# Swapping side chains on a nanobody against a Chlorovirus GIY-YIG protein

The target was a GIY-YIG domain-containing protein from Chlorovirus, and the sequence used may cover just one domain. The site spanned helices, strands and loops, with aromatic and aliphatic side chains set among charged ones.

The binder was a nanobody of 120 residues. Every structure and binding effect described here was computed, not measured.

Target sequence: MDHELLQVLRESAIANVRVSNQYKKMDREYYNGNRYFTYALLLQNNKIYVGDTSNIYSRLMSHFEMSESSAKWVKLHGPVKRVLEITYDAPPGAENERTLEYADIFGYENVRGGYHCKLDMATPPSSLDNFKRGQMKHKFLQRDEIRQIELDIRAIVAEKIDNTFTQE

Starting nanobody: QVQLQESGGGLVQAGGSLRLSCAASGSDFRKIIFDWDRQAPGKQRELVATISLFGSTNYADSVKGRFTISRDNAKNTVYLQMNSLKPEDTAVYYCNAFDADSDDDDGYYWGQGTQVTVSS

Predicted structure:
Amino acid sequence: MDHELLQVLRESAIANVRVSNQYKKMDREYYNGNRYFTYALLLQNNKIYVGDTSNIYSRLMSHFEMSESSAKWVKLHGPVKRVLEITYDAPPGAENERTLEYADIFGYENVRGGYHCKLDMATPPSSLDNFKRGQMKHKFLQRDEIRQIELDIRAIVAEKIDNTFTQE
Amino acid sequence: QVQLQESGGGLVQAGGSLRLSCAASGSDFRKIIFDWDRQAPGKQRELVATISLFGSTNYADSVKGRFTISRDNAKNTVYLQMNSLKPEDTAVYYCNAFDADSDDDDGYYWGQGTQVTVSS
């Protein structure tokens, strides 16, 4: 994992600025125009959201704020309780595979992500039985890295809320 | 509430091996992410190894290639196999659980720890 990219993304989120030019080439090489991270969020009442993104700090901020750009599932069952997992070097299909793997543990009715995104599922979708699991290697961040990202996001969001009340 | 009990520590000569065990109870074992941490005298706790809900593993650089974390869902037990031990590995080793079902803000639970002492 390239810690310099994570640090740039963190600093960009704190200062609310775009990723610097020195890291734009690096970003293109990692993603080739595609998403790089997948993540899993624990919400209230054992609900799980799985997503992917090219900018983990920016995307997690939208979920923690429950802004208009956040997912409907997150806004319905939020606030975010914990970041369970962040993976990197995510190949195409990683989000969908992980969503099904979480659904196997937490129950299909409690998990959304990728193509598994209907808010109301009265019956298990056929994708639960038809998609294979364990086909991809998931490179994930260690607990301390995930905890630091979560703490950073909570601090940034809290500061934004305080600044809003102060200006009003 | 998750309860954790570590075992398997002891005194071993450098180059030797130990296998630590962490028995977990009080919650759904399948929904727990487990870590092994260690704390040497006068130092802060450091993460040694992590095992995800799905069996994926991650290790601190200082132990890669020597330590292996594993989980046995049937026995509700997590293991740390420690090979090629060095005096620098001397520490109290803690099993740590992050429980997705927990209502606590932190969500982390710790065992009492087991002492590992590696003599030169």

Numbering runs sequentially along each chain, without an antibody scheme. Each round applied the nanobody swaps in its heading to the working design, the best one so far, and compared the two.

## Round 1: S to T at position 52, L to I at 53, Y to D at 108

In CDR2, S52 had no steady contact and L53 rested on target Y102. In CDR3, Y108 lay against target R143 and R147. The swaps were predicted to be strongly deleterious and were dropped. No reliable pose emerged, so contacts could not explain the loss.

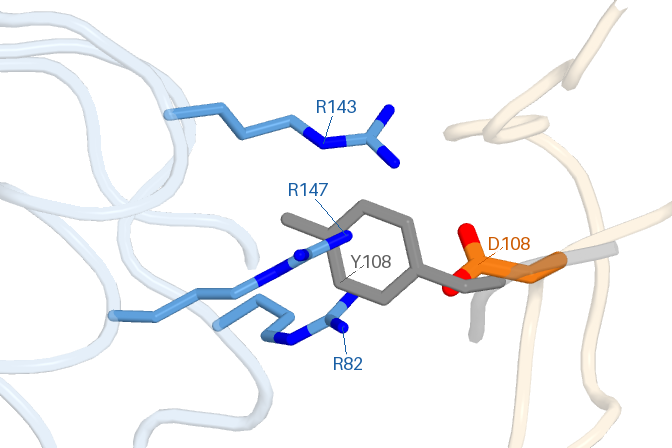
Y to D at 108 near target R82, R143 and R147, with the old side chain gray, the new one orange and target residues blue. Here and below, any dashes link polar atoms that lie close in one sampled model; the text goes by what most predictions agree on, which may be fewer bonds.

## Round 2: R to L at position 30, T to V at 57, Y to H at 108

R30 in CDR1 grazed target I105, T57 in CDR2 grazed target F140, and Y108 still covered its arginines. By the model, this variant was far less likely to bind. It could not be placed with confidence, and the starting design stayed.

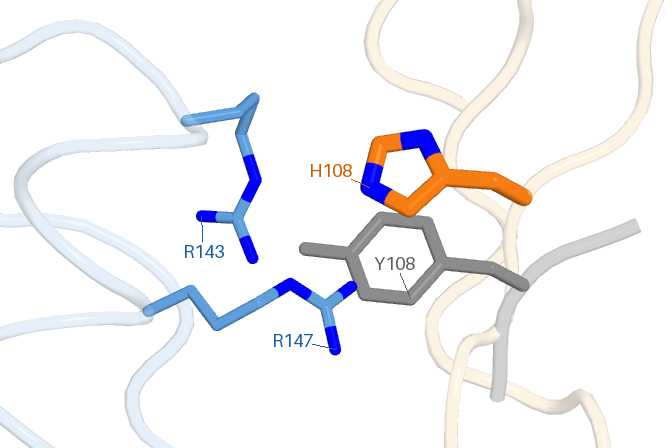
Y to H at 108, with target R143 and R147.

## Round 3: I to P at position 33, F to L at 54, F to D at 98

I33 in CDR1 brushed target L84. F54 in CDR2 nestled against the target's R98, E101, Y102 and I105, while F98 in CDR3 lay on target R82 and L84.

The variant came out far behind in the prediction, with no dependable pose, and was discarded. Losing aromatic packing or constraining the backbone with proline could each have contributed.

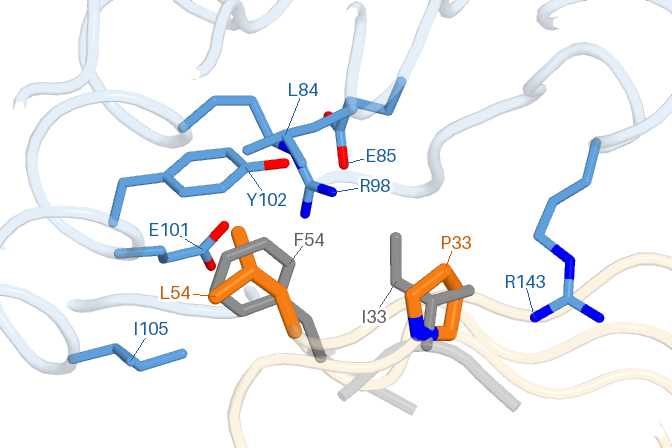
F to L at 54 and I to P at 33, with target L84, R98, Y102 and I105.

## Round 4: L to I at position 53, F to L at 98, Y to E at 108

L53 touched target Y102, F98 touched target R82 and L84, and Y108 touched target R143 and R147. Together the swaps were predicted to be beneficial, giving a new working design.

I53 now met target F106, and L98 added target R143 to its predecessor's partners. E108 formed salt bridges with target R82 and R143. An acid plausibly suited this arginine-rich patch, but charge was no guarantee: the shorter aspartate had been part of round 1's loss.

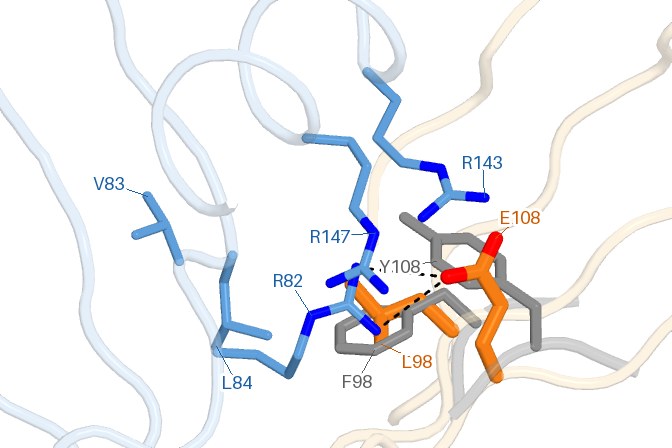
F to L at 98 and Y to E at 108, with target R82, L84, R143 and R147.

## Round 5: S to E at position 56

S56 in CDR2 sat against target F140. With glutamate there, the nanobody was more likely to bind, by the model, and the swap was kept.

E56 made a salt bridge with target R98 and lay along target H138 and F140. The charge pairing and extra packing apparently outweighed its closeness to the like-charged target E85.

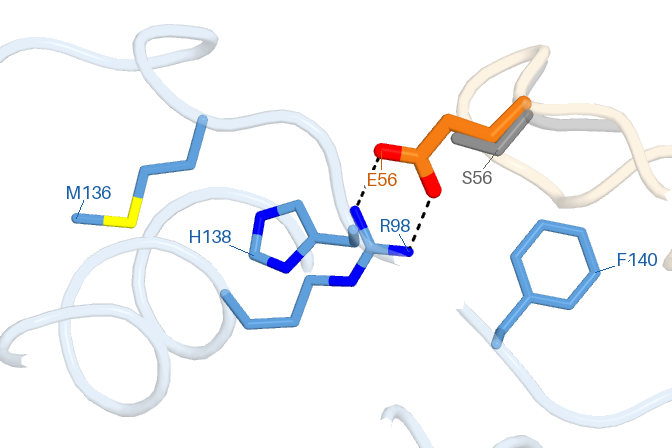
S to E at 56, with target R98, H138 and F140.

## Round 6: D to N at position 35, S to N at 52, D to R at 103, D to W at 106

D35 in CDR1 formed salt bridges with target R143 and R147, and S52 skimmed target R98. In CDR3, D103 skimmed target K81, and the backbone of D106 hydrogen-bonded to target R82. This set came out ahead in the prediction and became the working design.

W106 spread across target R147, E150 and L151, and N52 settled on target F140. N35 gave up the salt bridges, though framework D37 gained one with target R143, and R103 stayed peripheral. Added packing may have helped, but no swap was tested alone.

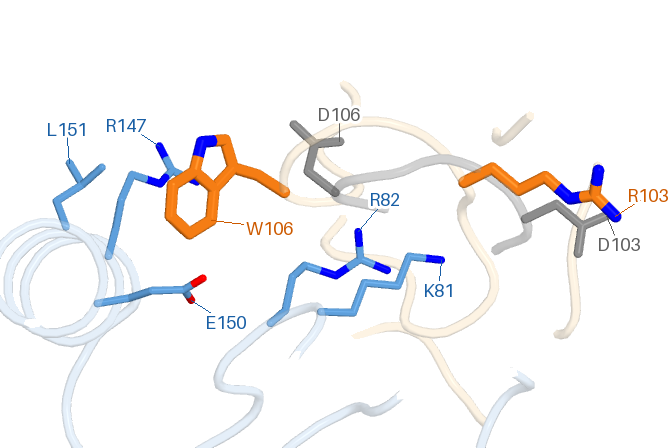
D to W at 106 and D to R at 103, with target K81, R147, E150 and L151.

## Round 7: N to S at position 52, E to D at 56, L to F at 98, W to D at 106

N52 lay on target F140, E56 bridged to target R98, L98 touched target R143, and W106 covered the target helix around E150. The combination was predicted to be deleterious and was set aside.

D56 kept the salt bridge but lost target H138. S52 left target F140, and D106 traded the helix for a backbone bond to target R82. F98 returned to target R82 and L84. Thinner packing overall was a plausible cause.

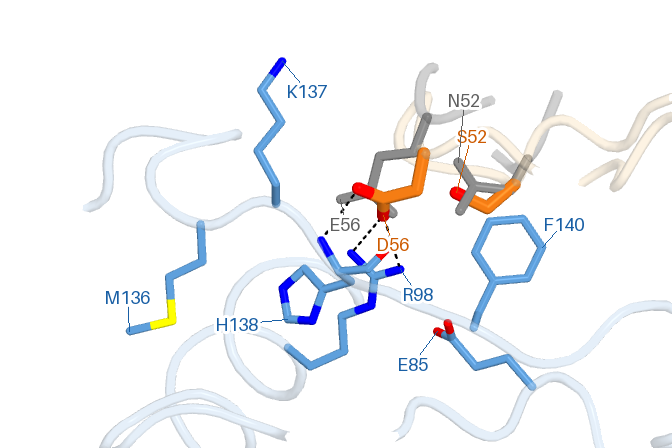
E to D at 56 and N to S at 52, with target R98, H138 and F140.

## Round 8: T to W at position 50, E to D at 56, D to E at 99, R to Y at 103

T50 and E56 in CDR2 both touched target F140. In CDR3, D99's backbone bonded to target R82, and R103 hardly reached target K81. The model made this variant much less likely to bind, and it was rejected. Tryptophan may have crowded the F140 pocket, but without a trustworthy pose that remained a guess.

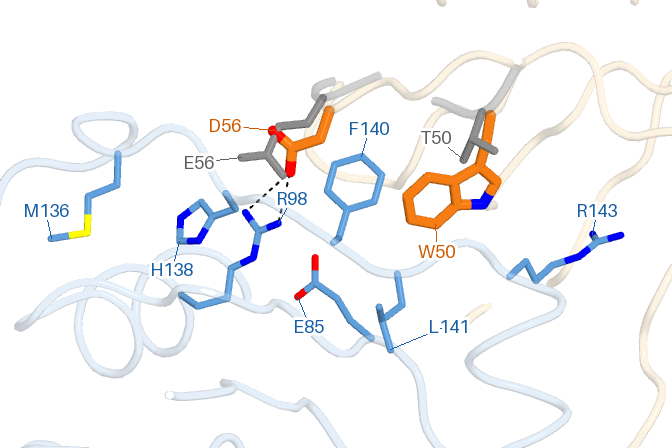
E to D at 56 and T to W at 50, with target R98, H138, F140 and R143.

## Round 9: T to L at position 57

T57 made only glancing contact with target F140. The swap was predicted to be neutral and was not kept. Leucine engaged no further, suggesting a position at the interface's edge.

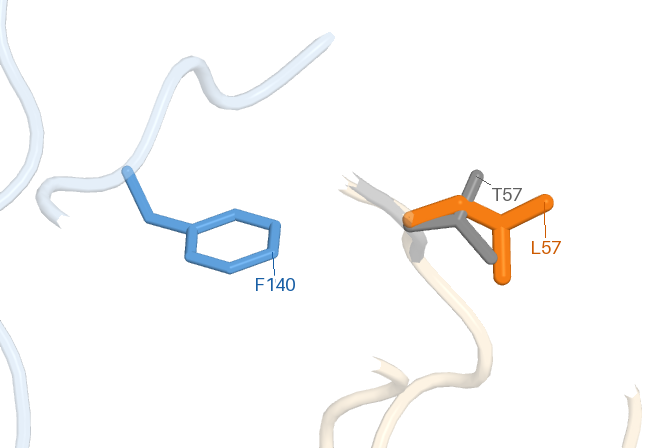
T to L at 57, with target F140.

## Round 10: I to F at position 33

I33 only brushed target L84. The variant came out level in the prediction, so isoleucine stayed. F33 did pack against that leucine, but binder D99 and A100 lost their backbone bonds to target R82, perhaps cancelling the gain.

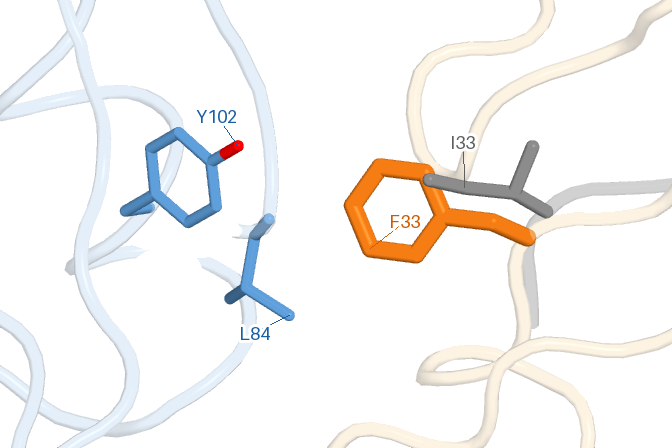
I to F at 33, with target L84 and Y102.

## Round 11: R to E at position 30, N to D at 52, N to S at 96, D to E at 101

R30 and D101 lightly touched target I105 and N46, respectively. N52 rested on target F140, and N96 in CDR3 hydrogen-bonded to target R143.

The prediction put the variant far behind, and it was abandoned. No convincing pose was found. Shortening N96 or adding an acid near target E85 might have hurt.

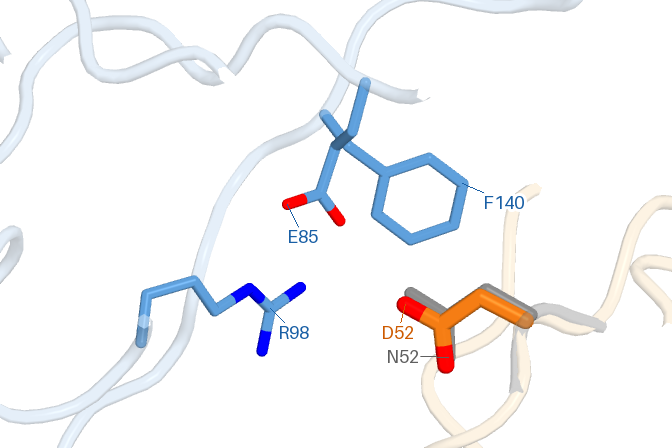
N to D at 52, laid onto the earlier design's pose, with target E85, R98 and F140.

## Round 12: D to L at position 101

D101 in CDR3 scarcely reached target N46. By the model, the variant was about as likely to bind, and the working design stood. L101 packed on target N46 and F106, a gain possibly offset by binder D99 losing its backbone bond to target R82.

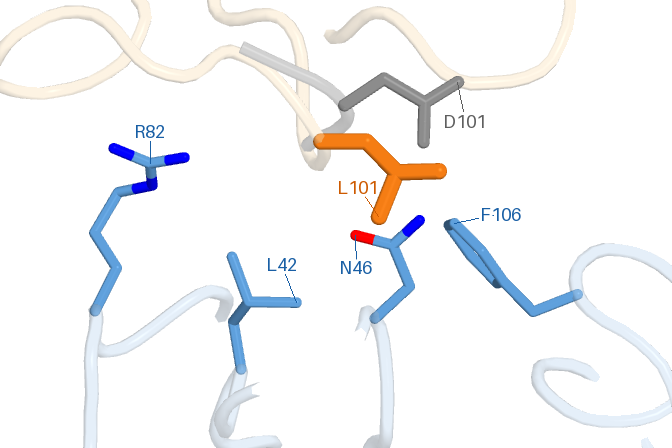
D to L at 101, with target N46, R82 and F106.

## Round 13: N to Y at position 52, I to F at 53, E to W at 108

N52 touched target F140, I53 sat on target Y102 and I105, and E108 by now paired with target R147. These swaps came out behind in the prediction and were not adopted.

Y52 added a hydrogen bond to the backbone of target L141, and F53 reached target L84, Y102 and F106. W108 lay on target R143 but could form no salt bridge. That loss, or displacement by the bulky rings, may have outweighed the new contacts.

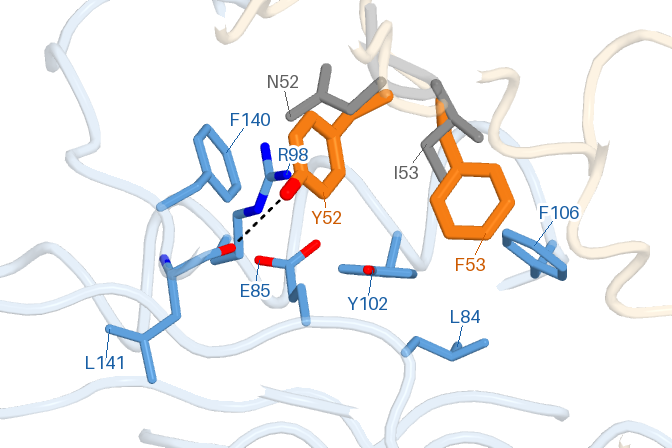
I to F at 53 and N to Y at 52, with target L84, Y102, F106, F140 and L141.

## Round 14: I to V at position 53

I53 packed against target Y102 and I105. Trimming it was predicted to be neutral, and isoleucine remained. V53 held only target I105, which suggested that this position's contact with Y102 was dispensable.

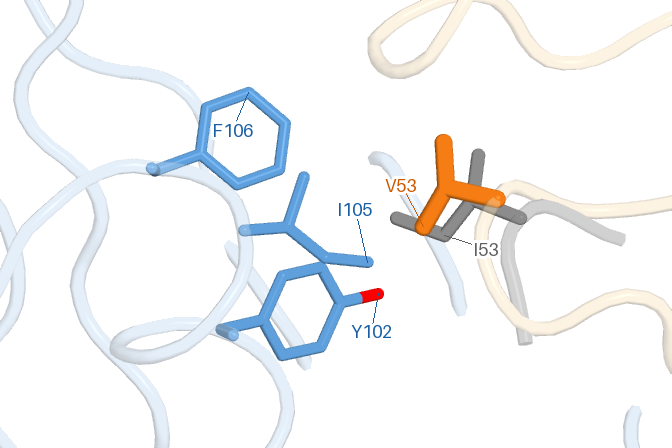
I to V at 53, with target Y102, I105 and F106.

## Round 15: T to D at position 57, Y to G at 59, S to A at 102

T57 and Y59 in CDR2 grazed target F140 and Q142, respectively, while S102 in CDR3 bonded through its backbone to target K81. The prediction showed little change, and nothing was carried forward. D57 and G59 stayed marginal, and A102 kept the bond, which needed no particular side chain.

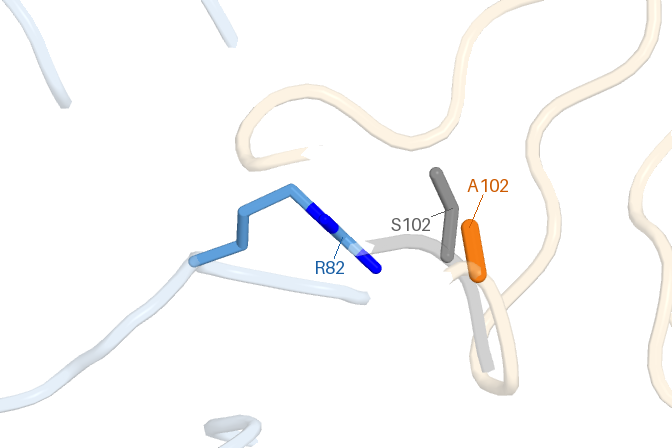
S to A at 102, with target R82.

## Round 16: I to V at position 53, A to L at 100, W to D at 106, G to I at 107

I53 touched target Y102 and I105. A100 touched target F106 and bonded through its backbone to target R82, which G107 skimmed. W106 lay on target R147, E150 and L151. The net effect was predicted to be neutral, leaving the working design unchanged.

V53 again held only target I105, and D106 had no steady partner. However, L100 packed on target L84 and F106, and I107 on target R82, which may have made up for the missing tryptophan.

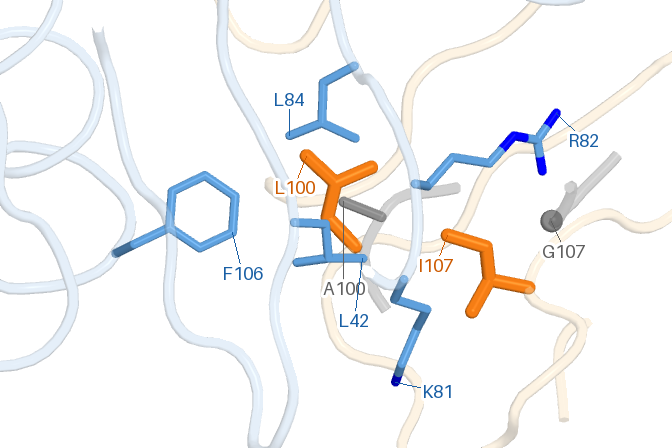
A to L at 100 and G to I at 107, with target R82, L84 and F106.

## What this target wants from a binder

The best design came from round 6 and carried the swaps of rounds 4, 5 and 6. By the model, it was far more likely to bind than the start, and its predicted interface was confident.

Final nanobody: QVQLQESGGGLVQAGGSLRLSCAASGSDFRKIIFNWDRQAPGKQRELVATINIFGETNYADSVKGRFTISRDNAKNTVYLQMNSLKPEDTAVYYCNALDADSRDDWGEYWGQGTQVTVSS

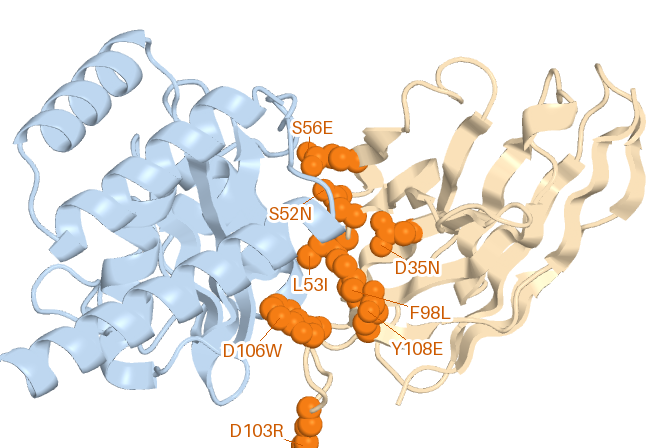
The final complex, with the target pale blue, the nanobody pale orange and side chains differing from the start as orange spheres.

The predictions favored glutamate at binder position 56, reaching target R98, the only gain traced to a single swap. Around it, compact T50, N52 and N58 gathered on target F140. The target's Y102, I105 and F106 suited nonpolar packing, supplied by the binder's F54, an isoleucine or valine at 53, and K31's long side chain.

At target R143 and R147, the favored design offered acids at 37 and 108, a hydrogen-bonding N96 and an aliphatic L98. CDR3 held target K81 and R82 through its backbone. W106 added a broad nonpolar face, but seemed replaceable by packing elsewhere. Positions 57, 59, 101 and 102 tolerated the swaps tried in the neutral rounds.

The predictions argued against large aromatics at 50, 52 and 53, shortening F54 or E56, proline at 33 and replacing E108, though those warnings all came from combined swaps. Extra nonpolar contact brought no predicted gain where CDR3 also lost backbone bonds to target R82.